# Nanobody substitutions against an AsnC/Lrp ligand-binding domain

The nanobody covers the end of a helix, the loop after it and neighbouring strands, a surface that mixes hydrophobic side chains, glutamates and exposed backbone. The target is a transcription regulator AsnC/Lrp ligand binding domain-containing protein from Alphaproteobacteria.

Target sequence: MRRLFVQIKCKLGLWRGIANEIAIKELHSEIYSNNGEYDIVTKTYLENFNEAPNLVSKMMSNIEGIEKTSTMFAFDPF

Starting nanobody (VHH): DVQLQASGGGSVQAGGSLRLSCVASQNIVSRMSMGWYRQVPGSQRERVALIGLGYIIYAGSVEGRFTISRDNAKNSIYLQMNNLKPEDSAVYYCRALLFPRYWGQGTQVTVSS

The predicted pose of the binder on its target:
Amino acid sequence: MRRLFVQIKCKLGLWRGIANEIAIKELHSEIYSNNGEYDIVTKTYLENFNEAPNLVSKMMSNIEGIEKTSTMFAFDPF
Amino acid sequence: DVQLQASGGGSVQAGGSLRLSCVASQNIVSRMSMGWYRQVPGSQRERVALIGLGYIIYAGSVEGRFTISRDNAKNSIYLQMNNLKPEDSAVYYCRALLFPRYWGQGTQVTVSS
């Protein structure tokens, strides 16, 4: 299984609502609250990275209060 | 490949209880969100409950009556269904949140009035 991570920065006070909107879309495998530059981190287990851009687009669509996102792929452990 | 096996369905009178079980073939229950869903013939499959590592979400129609739980040692999730109503009759499915989407075999729940 391959791993896709999306970090999400939210407007002040909105992260819980945004996390819930993301969770009900069920495009994540795991979702965490985060301390630092970003407020939310999602992790998705997927077989093929080719679907990752579409998955990220759907995950972020129609959600108010997202300021920025950062997408990362984990290839190999070090 | 991930395999999911739902069980515990059956027939029960309204007001009764059932406990559904879903066991995974791989050690995945501790690592991702899992869900229970149901479908009546001719209707879309609806989410009943979703359990993550730090959250649980219920459909409004079952909140207070159904409880989703996780047992990592048994690689399983459960759905305790109390105070069952005829409207709860459906085929119940479990799913692990990974891609591509995989629907395990369902288990029939029938609630008679």

Every structure and binding outcome here is computed rather than measured. Numbering runs sequentially along each chain and follows no antibody scheme. Each mutant is built on, and compared with, the best design so far, called the incumbent. CDR1, CDR2 and CDR3 are the nanobody's variable loops.

## 1. S33H + Y55I + P100Y

Binder Ser33 (CDR1) hydrogen-bonds to target His28 and Ser29. Binder Tyr55 (CDR2) touches target Ala23, His28 and Ile31, while binder Pro100 (CDR3) rests against target Glu47.

Predicted binding is greatly reduced, and the starting design stays. The mutant cannot be placed reliably on the target, and the effects of the three substitutions cannot be separated.

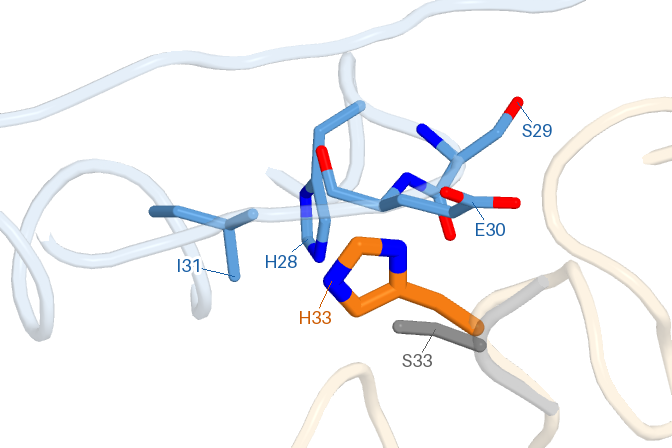
S33H laid onto the earlier pose, with the old side chain gray, the new one orange, and target His28, Ser29, Glu30 and Ile31 blue. Only one of the repeated predictions is pictured each time, with dashes for its possible hydrogen bonds; the description keeps to bonds found in a majority of the models.

## 2. Y55S

Binder Tyr55 lies against target Ala23 and Ile31 and hydrogen-bonds to His28.

With serine there, predicted affinity falls steeply. Serine makes no lasting contact, although binder Tyr102 gains a hydrogen bond to target Glu47. Serine retains a hydroxyl, but probably lacks the reach and hydrophobic surface that the ring provides.

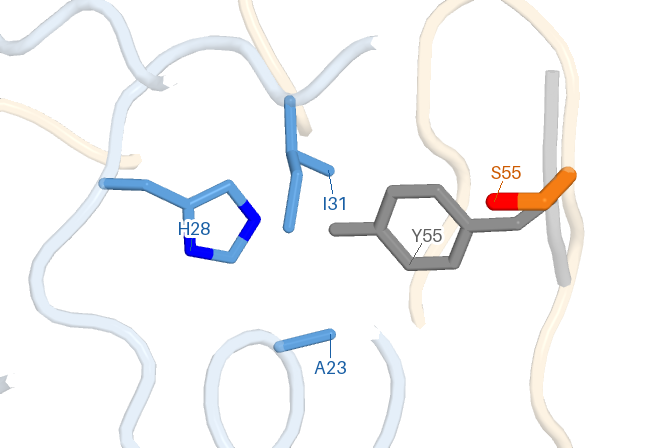
Y55S with target Ala23, His28 and Ile31.

## 3. S33T + L97F + F99Y

Binder Ser33 bonds to target His28 and Ser29. In CDR3, Leu97 touches target Glu26, His28 and Ser29, and Phe99 sits among target Leu27, Thr44, Leu46 and Leu55.

The mutant scores below the incumbent. Binder Thr33 trades the bond to target His28 for bonds to Glu30, Phe97 keeps leucine's contacts, and Tyr99 hydrogen-bonds to target Asn54 and Lys58. Binder Arg47 loses target Ile24. The new bonds apparently do not repay the losses, though no single substitution can be blamed.

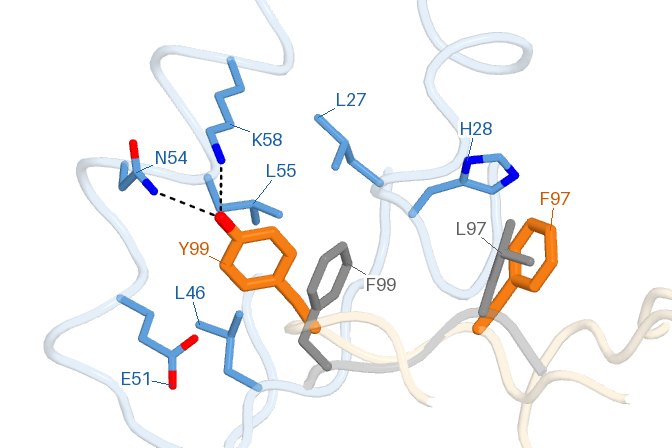
F99Y and L97F with target Leu27, His28, Leu46, Glu51, Asn54, Leu55 and Lys58.

## 4. L50A

Leu50, in the binder's CDR2, leans on target Glu26.

The alanine mutant is predicted to bind far worse. No dependable complex emerges. Leucine's bulk may be needed to cover the glutamate's side chain or to brace nearby binder residues.

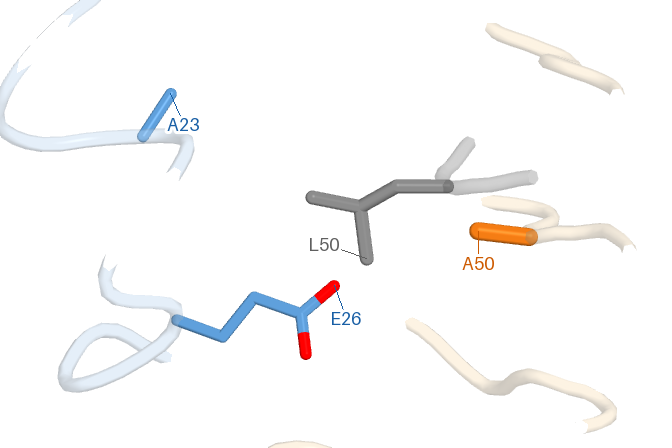
L50A with target Ala23 and Glu26.

## 5. L97F

Binder Leu97 lies across target Glu26 and His28, and its backbone hydrogen-bonds to target Ser29.

Predicted binding is improved, and L97F is carried forward. Phenylalanine has the same partners, so its broad ring may simply fit this loop more closely. Elsewhere, binder Tyr102 gains a bond to target Glu47, and binder Leu53 leaves target Tyr32. The decline in mutant 3 therefore probably involves S33T, F99Y or both.

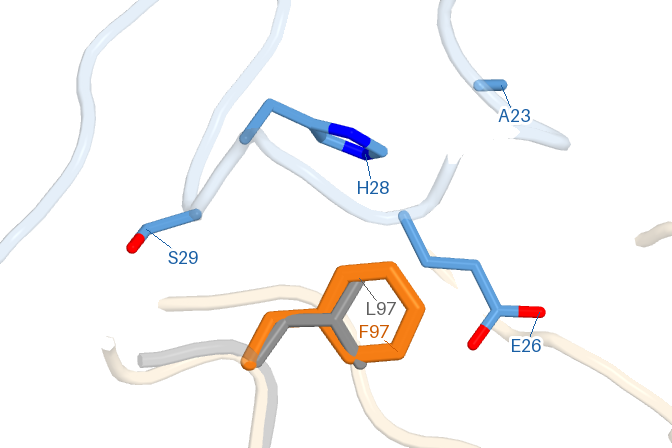
L97F with target Ala23, Glu26, His28 and Ser29.

## 6. F99K

Binder Phe99 contacts target Thr44, Leu46 and Leu55, and pairs its backbone with target Tyr45 and Glu47.

Predicted affinity falls. Lysine touches target Leu27 and Leu46 and keeps the backbone bond to Tyr45, but loses that to Glu47. A charged, flexible chain likely suits this leucine-rich patch poorly, even with a new salt bridge from binder Arg31 to target Glu30.

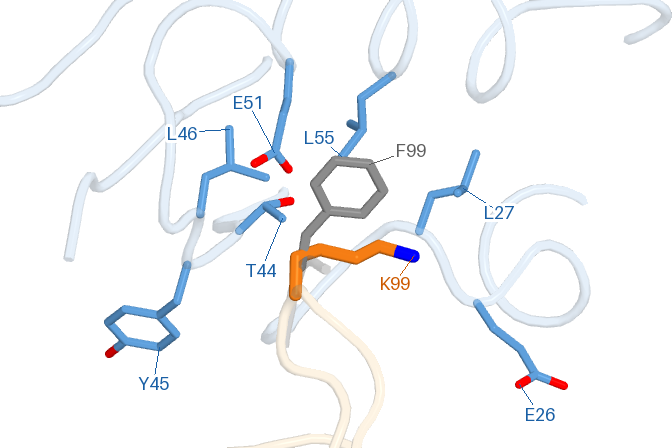
F99K with target Leu27, Thr44, Tyr45, Leu46 and Leu55.

## 7. M32S + S33H + P100N

Binder Met32 (CDR1) rests on target Ser29 and Tyr45, binder Ser33 bonds to target His28 and Ser29, and binder Pro100 meets target Glu47.

This combination scores far below the incumbent and has no well-defined placement. It shares S33H with mutant 1, suggesting that histidine crowds the backbone pairing, but both mutants also replace the proline.

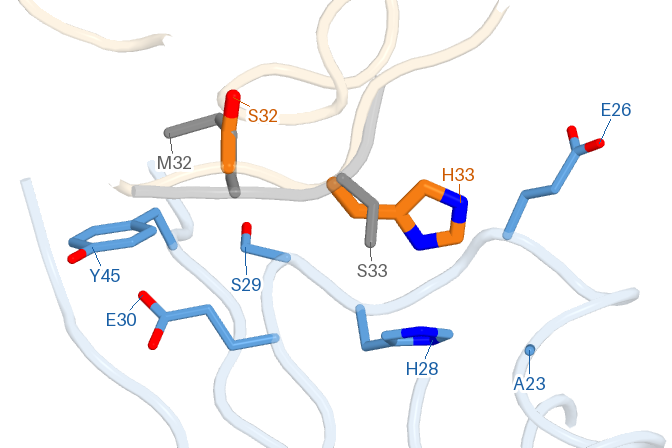
S33H and M32S with target His28, Ser29, Glu30 and Tyr45.

## 8. Y55P + I57Y + F97M

Binder Tyr55 and Ile57 cover the target helix at Ala23 and Ile24 respectively, and binder Phe97 covers target Glu26 and His28.

Predicted binding is sharply reduced. The model is too uncertain to show new contacts. Removing two interface rings could contribute, as could proline's constraint on the CDR2 backbone.

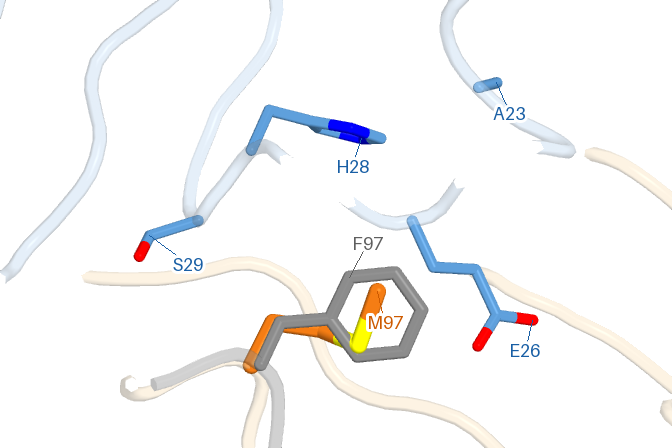
F97M with target Ala23, Glu26, His28 and Ser29.

## 9. S33Q

Binder Ser33 hydrogen-bonds to target His28 and pairs backbone to backbone with target Ser29.

The mutant is predicted to bind worse. Glutamine preserves both bonds, but the binder's Leu50, Phe97 and Phe99 lose contact with target Glu26, His28 and Leu55 respectively. The longer side chain seems to disturb the packing around it.

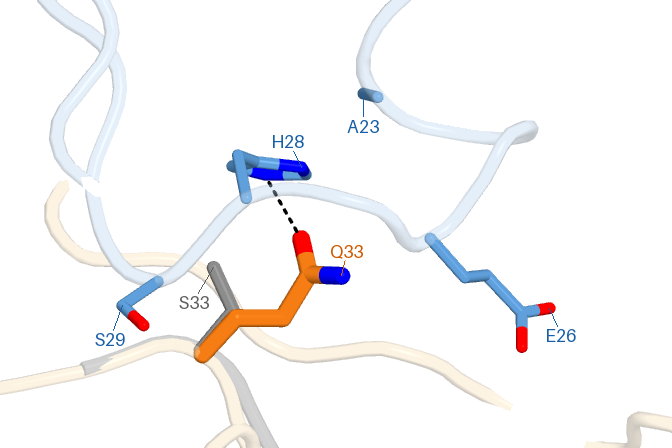
S33Q with target Ala23, Glu26, His28 and Ser29.

## 10. Y55R

Binder Tyr55 spans target Ala23 and Ile31 while bonding to His28.

Arginine brings a large fall in predicted affinity. It finds no stable partner, and binder Ser33 loses its bond to target His28 and its backbone pairing with Ser29. As serine also fares badly, the site appears to prefer an uncharged ring, for which length alone is no replacement.

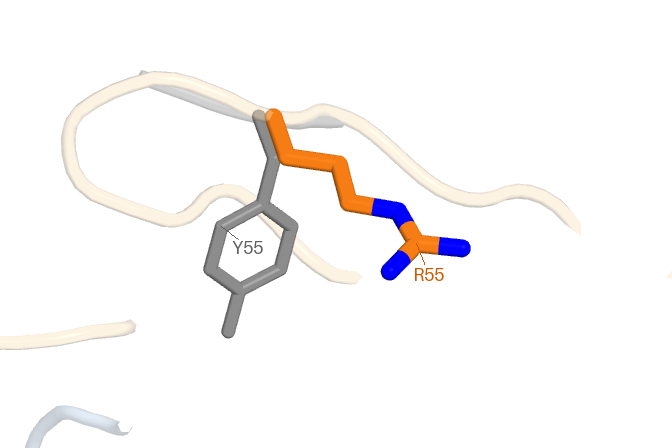
Y55R, with the old binder laid onto the new pose.

## 11. R31K + Y55H + F97S

Binder Arg31 (CDR1) only grazes target Glu30 and Tyr45. Binder Tyr55 and Phe97 both contact target His28 and residues around it.

The mutant scores well below the incumbent, with no trustworthy binding geometry. The two aromatic positions are likelier causes than the conservative change at position 31, although none is isolated here.

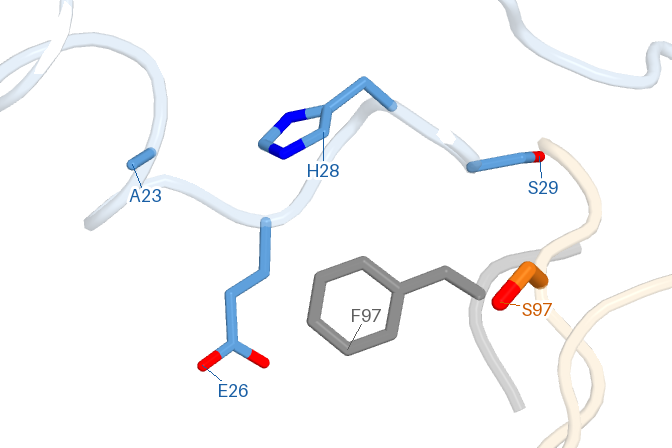
F97S with target Ala23, Glu26, His28 and Ser29.

## 12. Y55H + I57R + R95V

Binder Tyr55 and Ile57 sit on the target helix at Ala23 and Ile24, and binder Arg95 (CDR3) forms a salt bridge with target Glu26.

Predicted binding is much reduced, and the complex is left unresolved. One plausible cause is that two more polar side chains now face the helix's hydrophobic side.

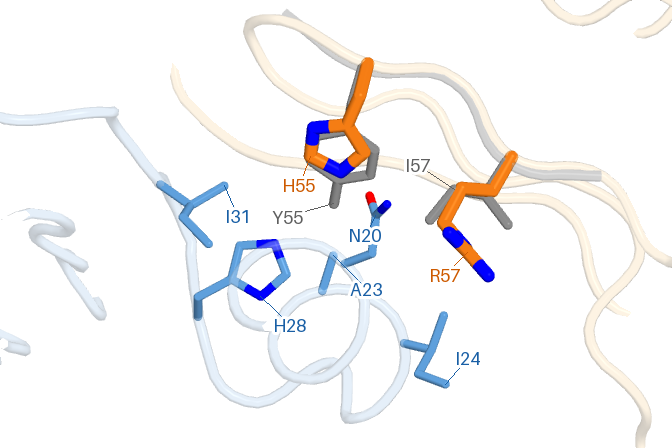
Y55H and I57R laid onto the earlier pose, with target Asn20, Ala23, Ile24, His28 and Ile31.

## 13. V29I + M32L + G54D

Binder Met32 touches target Ser29 and Tyr45, whereas binder Val29 (CDR1) and Gly54 (CDR2) have no consistent partner.

Predicted affinity rises, and all three substitutions join the incumbent. Leucine keeps methionine's contacts, and the other two positions still make none. Binder Arg31 settles against target Glu30, binder Leu98 reaches target Met1, and binder Leu53 moves from target Glu30 to Tyr32. The loops may be subtly reshaped, but the credit cannot be assigned.

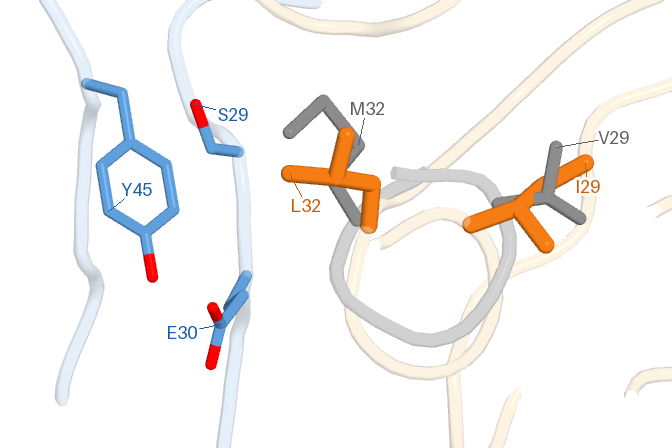
M32L and V29I with target Ser29, Glu30 and Tyr45.

## 14. R95N

Binder Arg95 pairs its positive charge with target Glu26.

The mutant scores above the incumbent and replaces it. Asparagine makes no persistent target contact, but binder Arg101 takes over the salt bridge to target Glu26. That arginine may be better placed for the job, and removing a nearby positive charge may free it to approach.

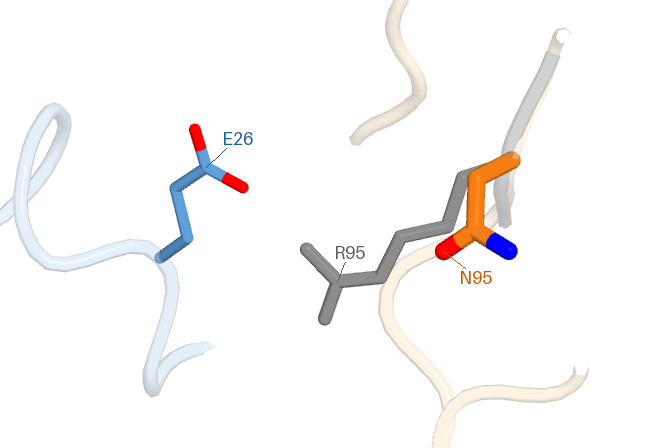
R95N with target Glu26.

## 15. L53F

Binder Leu53, in CDR2, rests against target Tyr32.

Predicted binding is essentially unchanged, so leucine stays. Phenylalanine touches the same tyrosine and gains no other partner, suggesting that either hydrophobic side chain suffices.

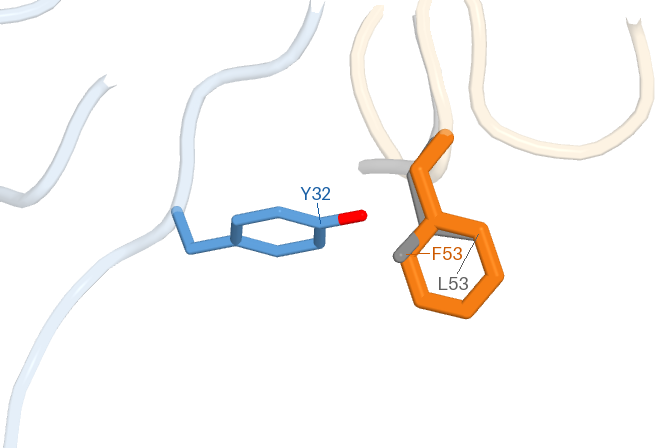
L53F with target Tyr32.

## 16. R31L + L32Y + S33A

Along CDR1, Arg31 touches target Glu30, Leu32 touches target Ser29 and Tyr45, and Ser33 bonds to target His28 and Ser29.

The mutant is predicted to bind much worse. Binder Leu31 only brushes the surface, while the new tyrosine keeps the contacts of position 32. Binder Ala33 retains the backbone pairing but lacks serine's side-chain bonds. The missing hydroxyl is a reasonable suspect, though it is not tested alone.

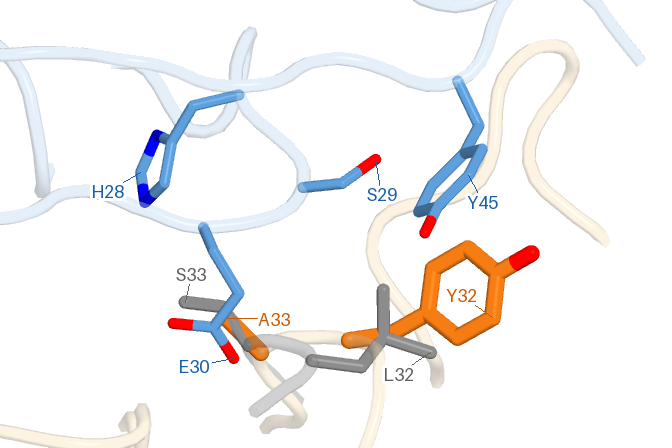
L32Y and S33A with target His28, Ser29, Glu30 and Tyr45.

## 17. F97R

The ring of binder Phe97 lies over target Glu26 and His28.

Predicted affinity falls a long way, and no convincing docked arrangement is found. Despite the nearby glutamate, this position seems to call for hydrophobic packing, perhaps because binder Arg47 and Arg101 already balance that charge.

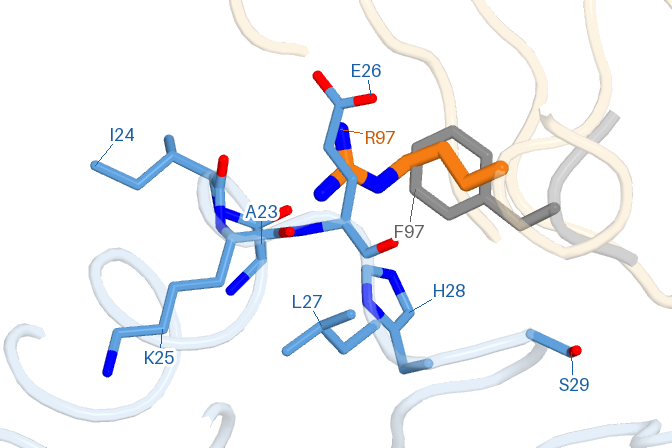
F97R laid onto the earlier pose, with target residues Ala23 through Ser29.

## 18. I29V + I57R + F97L

Binder Ile29 has no regular target contact, binder Ile57 touches target Ile24, and binder Phe97 covers target Glu26 and His28.

The mutant scores far below the incumbent, and its position on the target is uncertain. Two substitutions restore starting residues, so suspicion falls on I57R, which also appears in mutant 12 and puts a charge against a hydrophobic side chain. Losing the phenylalanine may add to the cost.

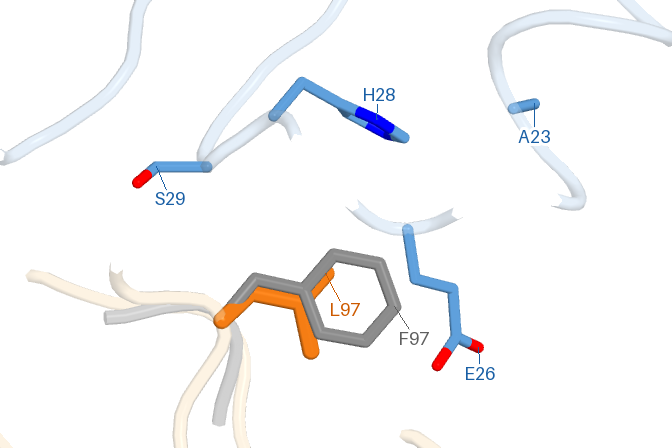
F97L with target Ala23, Glu26, His28 and Ser29.

## 19. F99L

Binder Phe99 now contacts target Leu27, His28, Thr44 and Leu46, with backbone bonds to target Tyr45 and Glu47.

Predicted binding is reduced. Leucine keeps the backbone bonds and touches target Thr44, Leu46 and Leu55, but misses Leu27 and His28. It is probably too small to span strand and loop together.

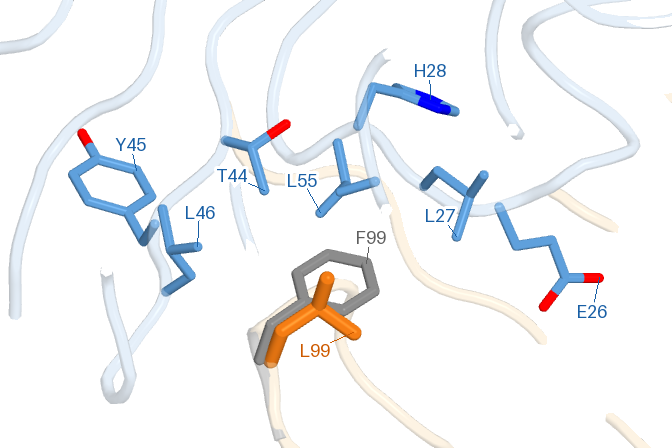
F99L with target Leu27, His28, Thr44, Tyr45, Leu46 and Leu55.

## The final design

The best design is mutant 14, which carries V29I + M32L + G54D + R95N + L97F. It is predicted to bind far better than the starting nanobody, and its interface is modelled with confidence.

Final sequence: DVQLQASGGGSVQAGGSLRLSCVASQNIISRLSMGWYRQVPGSQRERVALIGLDYIIYAGSVEGRFTISRDNAKNSIYLQMNNLKPEDSAVYYCNAFLFPRYWGQGTQVTVSS

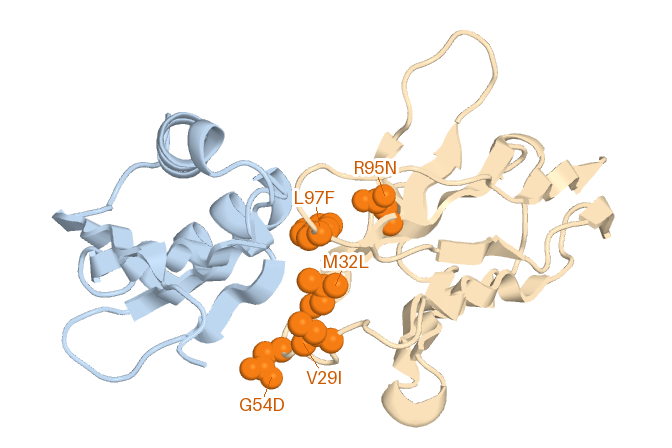
The final complex, with the target pale blue, the binder pale orange and side chains that differ from the start as orange spheres.

## What this target wants from a binder

The predictions favor a binder that encloses the target's Glu26 to Ser29 stretch with aromatic rings and hydrogen bonds. Binder Tyr55 supplies a ring for target Ala23 and Ile31 and a hydroxyl for His28. Phenylalanine is preferred to leucine at binder positions 97 and 99. Position 33 favors serine, which is small and bonds to both target His28 and the Ser29 backbone.

Target Glu26 is best served by packing from binder Leu50 together with polar partners: framework Tyr37 and Arg47, neither of them varied, and Arg101 in CDR3. Hydrophobic residues at binder positions 32, 53 and 57 complete the modelled interface, with leucine and phenylalanine about equal at 53.

The predictions disfavor positive charge at binder positions 55, 97 and 99, and probably at 57. They also argue against shrinking position 50 or 55 and against enlarging position 33.